A glycine in an exposed loop, with no side chain to cover its backbone, offers hydrogen bonds to a binder that can lie close against it. It sits beside a proline and a phenylalanine on our target, a PRC-barrel domain-containing protein from Algoriphagus. Nothing here is measured: the structures and all changes in binding come from computation.

Target sequence: MNTDYHFPISSSTTCHCTIKTARDEKVGKIKDLMIDTETGEVVYAVLAIDEGFLNMGTKLLALPWQAFHFHTQQHDVIIVNVDKEKLEKAPGFDEDNWPSGPQHEFIDDIHTYYGFERRLIKA

Starting nanobody: DVQLVESGGGLVQAGGSLRLSCAASGFTFSNSVMYWGRQAPGKGREWVSGILSDGSFAAYASSVKGRFTISRDNAKNTLYLQMNNLKPEDTALYYCVKAFKEWGLFRFINEKNAYWGQGTQVTVSS

Co-folded model of the target and the binder:
């Protein structure tokens, strides 16, 4: 039995929040939320790192939704529970190379990379 | 001038092993995510495996997971693919692949935005 309290937040609000590490280091912003079309769950978030590539667009990262936690007291801050060095070394993509198709194996790979178990779809 | 030169292909019996190598030049190899791709006769190109620039993480196509191991030696600018328990369906031209950018997705490579070597042929007989 899942006893977690669930509450709604708009995607617009989520994408306007400042993303910080647990060490209060500003990372960037969530650019988009990728939603499973069958379950309606957010499968991963696309994080835009504040530093982009010169003349080549911005580095985007796909992170499991479980990596993000809302700040308990600062309602415009979301904490990403991944250290900055791991985010900097992570593979990423740009506007021209978004993940495509069903992405099932890609989603499994990002969960493994970041050290999260992939959650089962709840009934 | 990015150059990717594959070697180590050949004819092998089903159940056998091969180790592919890719000599890389013309870019900073140690900064780049690297991939192996393949193309079976009459089929499109298929992503096989990818590895982070420092070798700390690798991903595999489900058809090869557990049998193939990607690795790299950044001191020698060389990418490897150890292929064990080979099957006839592994018969293909195997390519070393570098995305245009130093970073890329674990799994998918946009074929139009990547450098592909000439390939090394692997043939697995029954």

Numbering is sequential along each chain, without an antibody scheme.

The site combines that loop, around target Gly92, with a helical stretch from Glu105 to Tyr113. The binder's CDR2 lays Leu52 against Pro91 and Tyr113, and Phe57 against Thr112 and Tyr113. Its CDR3 hydrogen-bonds to the Gly92 backbone and reaches across to the helix. Each round edits the working design, the best so far.

Round 1 makes A59L in CDR2, giving a poorer predicted binder. The original alanine only grazes target Asp109, and with leucine the complex cannot be modelled reliably. Leucine may be too long for the space beside the helix.

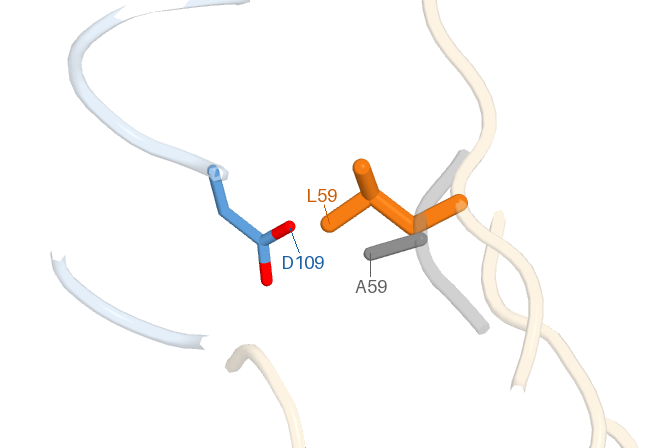
A59L near target Asp109, with the old side chain gray, the new one orange and target residues blue. Throughout, dashed lines are the polar contacts of just the one model drawn; a bond that most other predictions lack is treated as absent in the text.

Round 2 tries F57V, also in CDR2, and is expected to give a much weaker binder. The phenylalanine rests on target Thr112 and Tyr113, while the variant finds no dependable position. Valine probably lacks the reach and flat face to cover that surface.

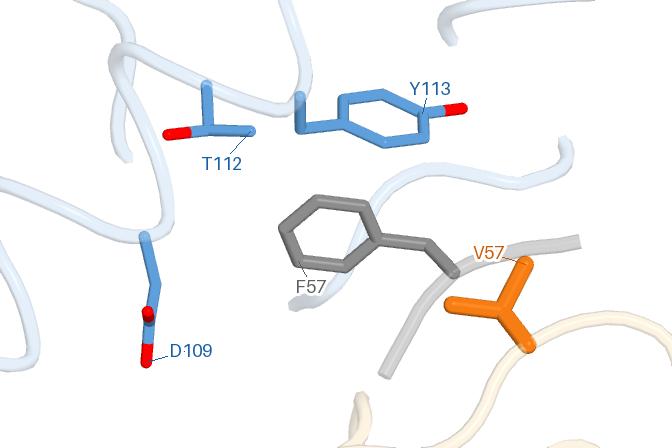
F57V beside target Asp109, Thr112 and Tyr113.

In round 3, the CDR2 edit D54L is strongly disfavored by the calculation. The aspartate makes only glancing contact with target Lys89, and the variant's placement is uncertain. So small a contact hardly explains the loss; the aspartate may supply a useful charge or shape its own loop.

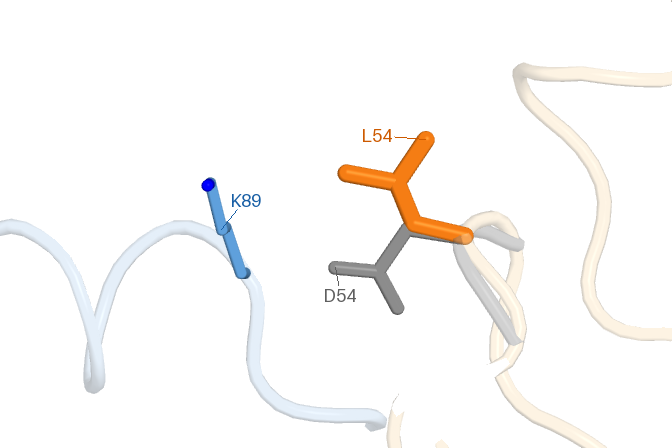
D54L near target Lys89, with the variant laid onto the earlier design's pose.

Round 4 pairs D54S with L105F in CDR3, and the pair is predicted to be very damaging. Binder Leu105 bonds backbone to backbone with target Gly92 and nestles against Phe93, Pro99 and Phe106. No trustworthy complex emerges. Losing Asp54 is a suspect after round 3, but the edits cannot be separated.

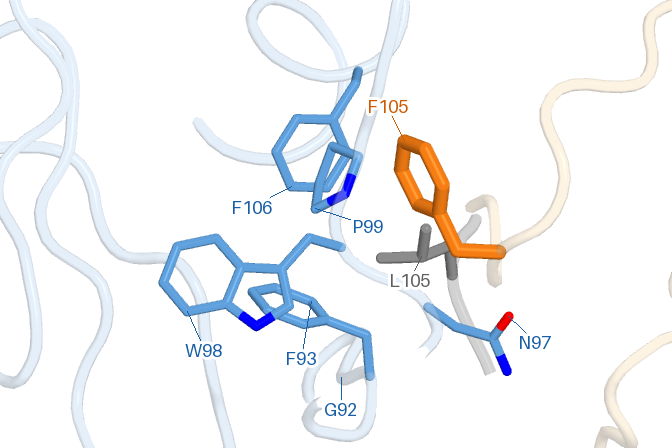
L105F among target Gly92, Phe93, Pro99 and Phe106.

Round 5 combines L105I and R107K in CDR3, and the result is far inferior by the score. Binder Arg107 lies along target Glu105 and Phe106, forming salt bridges with Glu105 and Asp109. The variant has no settled pose. Lysine keeps the charge but loses the broad guanidinium group, while isoleucine branches close to a hydrogen-bonded backbone; either could matter.

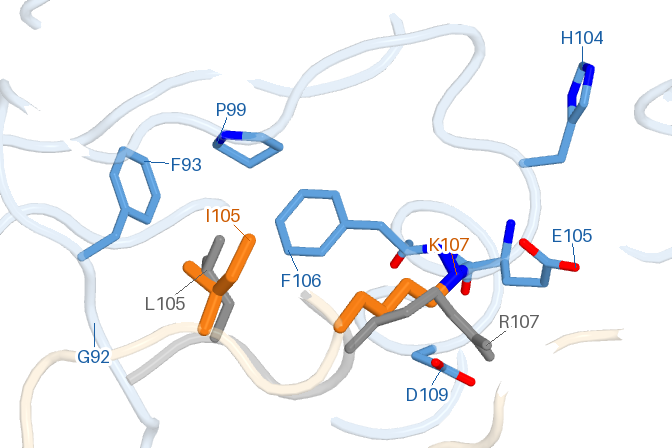
L105I and R107K facing target Gly92, Phe93, Glu105, Phe106 and Asp109.

Round 6 introduces G104Q in CDR3, and the design is expected to be a stronger binder. Binder Gly104 had a backbone hydrogen bond to target Gly92, whereas the glutamine merely brushes Pro91 and Gly92. Binder Trp103 now takes up such a bond, and Leu105 adds packing against Pro91 and Gly92, although binder Asn110 loses its bond to target Asn97. The benefit seems to come from reseating the loop. G104Q enters the working design.

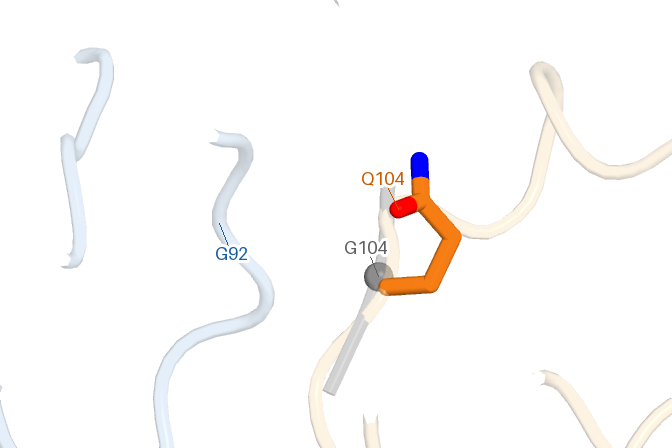
G104Q beside target Gly92.

Round 7 changes the same position with Q104D, yielding a far poorer predicted binder. The glutamine's light touch gives way to a complex too uncertain to read. Simply replacing glycine is therefore not enough, and a negative charge may be unwelcome near the backbone carbonyls of the target loop.

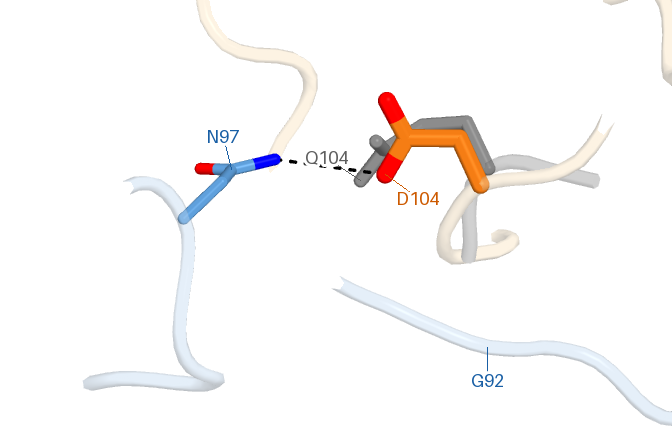
Q104D near target Gly92 and Asn97.

Round 8 brings together D54T, K101S and L105M, which the calculation heavily disfavors. In the working design, binder Asp54 now forms a salt bridge with target Lys89, and Lys101 in CDR3 forms one with Asp94. The edits remove both charges and put a more flexible chain in Leu105's hydrophobic seat. The variant cannot be placed with confidence, and no single edit can be blamed.

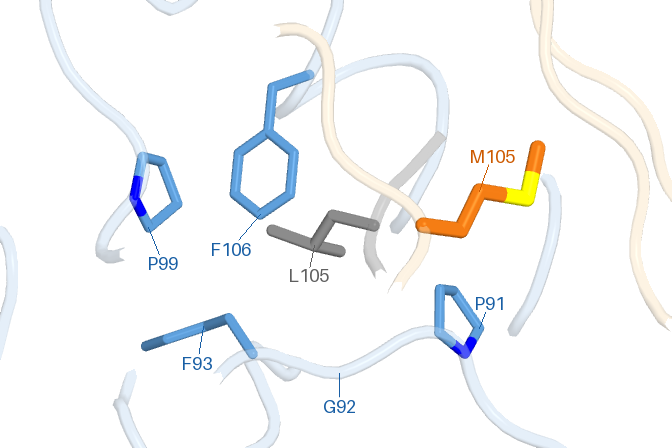
L105M against target Pro91, Gly92, Phe93, Pro99 and Phe106.

Round 9 edits CDR3 with L105F, F106P and F108L, a set predicted to be advantageous. Binder Phe105 keeps the Gly92 bond and contacts with target Pro91 and Phe106, but trades packing on Gly92, Phe93 and Pro99 for Asp109 and Ile110 on the helix. Binder Leu108 keeps its predecessor's contacts with target Pro99 and Phe106 and adds Phe93. Binder Pro106 rests on Pro91, where the phenylalanine no longer had a steady partner. Binder Asn113 also bonds to target Asn97, while Asp54 lets go of Lys89.

The side chains appear to share out the hydrophobic patch more effectively, and proline may stiffen the loop. Credit belongs to the set, and all three edits are carried forward. Notice that L105F also appeared in round 4: an edit's company matters.

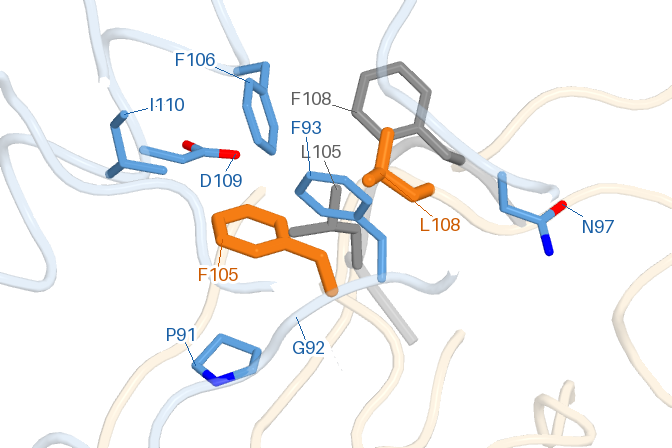
L105F and F108L against target Pro91, Phe93, Phe106, Asp109 and Ile110.

Round 10 applies D54N, F57L and R107K, and much weaker binding is expected. Beforehand, binder Asp54 skims target Lys89, Phe57 covers Asp109, Thr112 and Tyr113, and Arg107 pairs with Asp109. Afterwards no reliable arrangement is found. Each edit looks conservative, yet together they give up a charge, an aromatic ring and a guanidinium group.

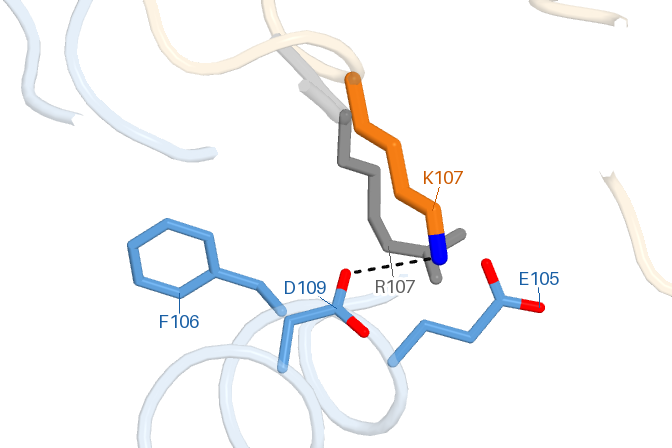
R107K beside target Glu105, Phe106 and Asp109.

Round 11 tests A59V, which is predicted to be tolerated, with about the same standing. Valine packs against target Asp109, which alanine scarcely reached, and binder Asp54 regains its salt bridge to Lys89. However, binder Leu108 loses target Phe106, and Asn113 loses its bond to Asn97. Gains and losses apparently cancel, and the working design stays unchanged.

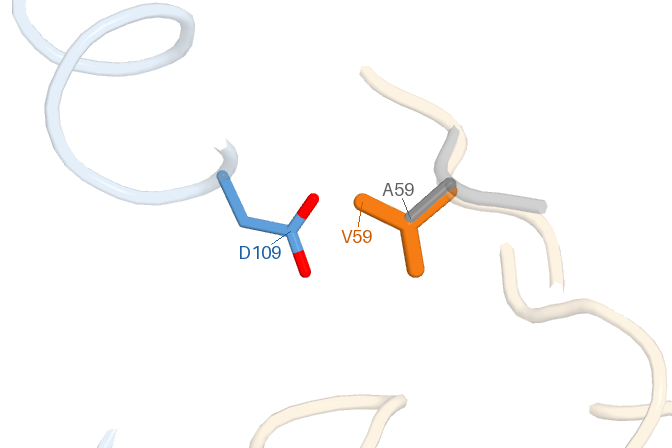
A59V next to target Asp109.

Round 12 makes F57Y, P106V and R107K, and the variant is greatly inferior by the score. The edits alter the ring on the target helix, the proline on target Pro91 and the arginine at Asp109, leaving no credible pose. Every variant carrying R107K has fared badly, but always with other edits, so the case against lysine is circumstantial.

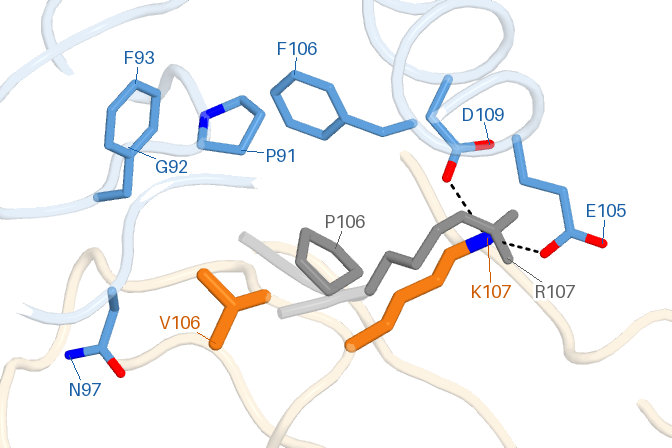
R107K and P106V near target Pro91, Glu105, Phe106 and Asp109.

In round 13, L52Y in CDR2 and W103D in CDR3 produce a much poorer predicted binder. Tyrosine hydrogen-bonds to the backbone of target Lys89 and Ala90 and packs on Ala90 and Pro91, but gives up leucine's contact with Tyr113. Aspartate keeps the backbone bond to Gly92 while losing the tryptophan's packing across target Lys59, Gly92, Phe93 and Asp94. Binder Pro106 also leaves Pro91. The new hydrogen bonds seem unable to repay the lost surface.

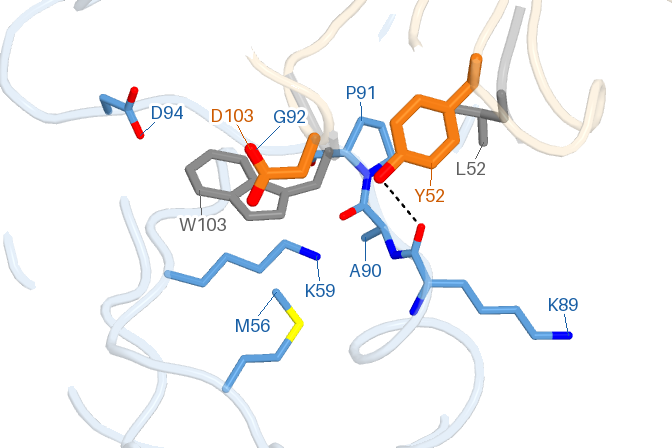
W103D and L52Y around target Lys59, Lys89, Ala90, Pro91, Gly92 and Asp94.

Round 14 joins A59V with N113D in CDR3, and the calculation favors the pair. Valine again meets target Asp109, and binder Asp113 holds the bond to Asn97 that asparagine made. Binder Arg107 adds packing on Asp109, and Asn110 recovers its bond to Asn97. Since A59V alone was neutral, N113D probably makes the difference, by itself or with the valine; a carboxylate may accept the hydrogen bond more firmly. Both edits join the working design.

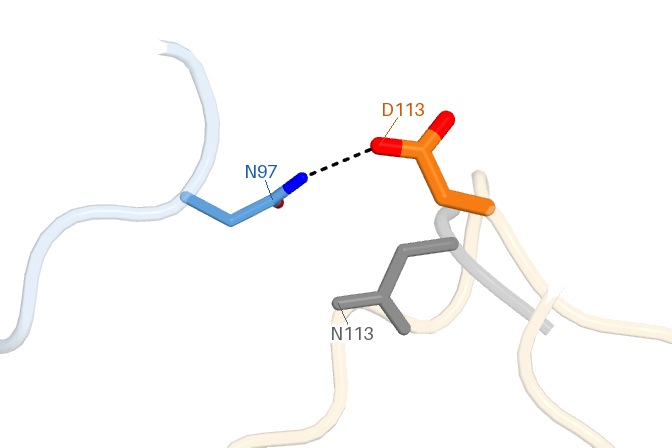
N113D beside target Asn97.

Round 15 makes W103N, which is predicted to be severely damaging. The backbone bond to target Gly92 survives, but the ring's packing disappears. Binder Lys101 gains a salt bridge to Asp94, while Asn110 and Asp113 both release Asn97. This lone edit supports the reading of round 13: a small polar group seems unable to replace the broad indole.

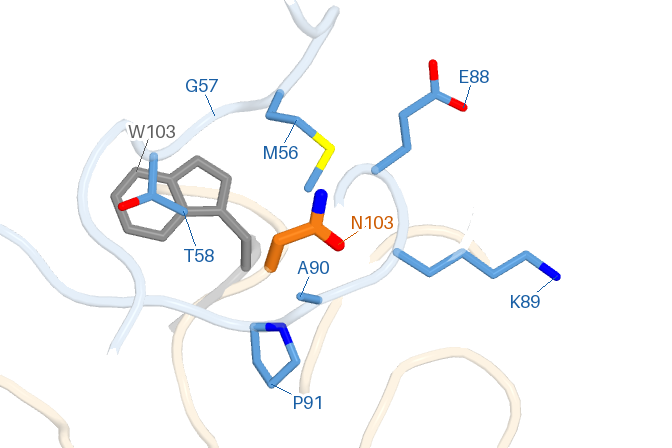
W103N near target Met56, Lys89, Ala90 and Pro91.

The best design is that of round 14, carrying A59V, G104Q, L105F, F106P, F108L and N113D. It is a far better predicted binder than the start, with a confidently modelled interface.

Final nanobody: DVQLVESGGGLVQAGGSLRLSCAASGFTFSNSVMYWGRQAPGKGREWVSGILSDGSFAVYASSVKGRFTISRDNAKNTLYLQMNNLKPEDTALYYCVKAFKEWQFPRLINEKDAYWGQGTQVTVSS

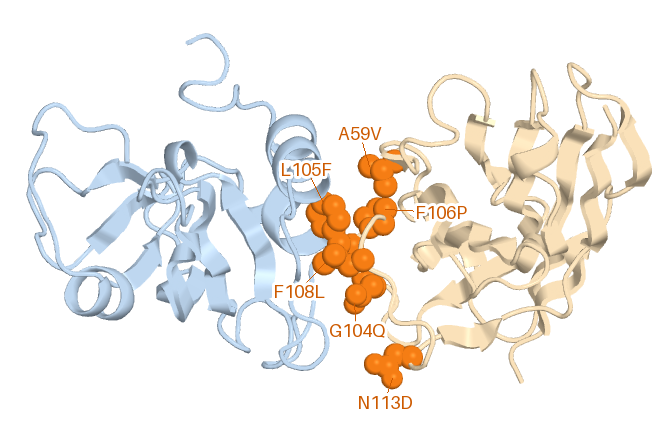
The final complex, with the target pale blue, the binder pale orange and side chains that differ from the start as orange spheres.

For this target, the predictions favor a CDR3 whose backbone bonds to Gly92 from binder positions 103 and 105, with tryptophan at 103 covering the target loop and glutamine at 104. Binder Phe105, Pro106 and Leu108 are favored as a set over the hydrophobic patch of target Pro91, Phe93, Pro99, Phe106 and Ile110. Around it, binder Arg107 pairs with target Asp109, and Asn110 and Asp113 offer polar partners to Asn97. In CDR2, the favored design keeps Leu52 and the Phe57 ring against target Tyr113, aspartate at 54, and a compact residue at 59.

The calculations argue against small polar residues at binder position 103, aspartate at 104, valine at 57, and leucine at 54 or 59. Other replacements of Asp54 and Phe57, and lysine at 107, are disfavored too, though only tested alongside other edits.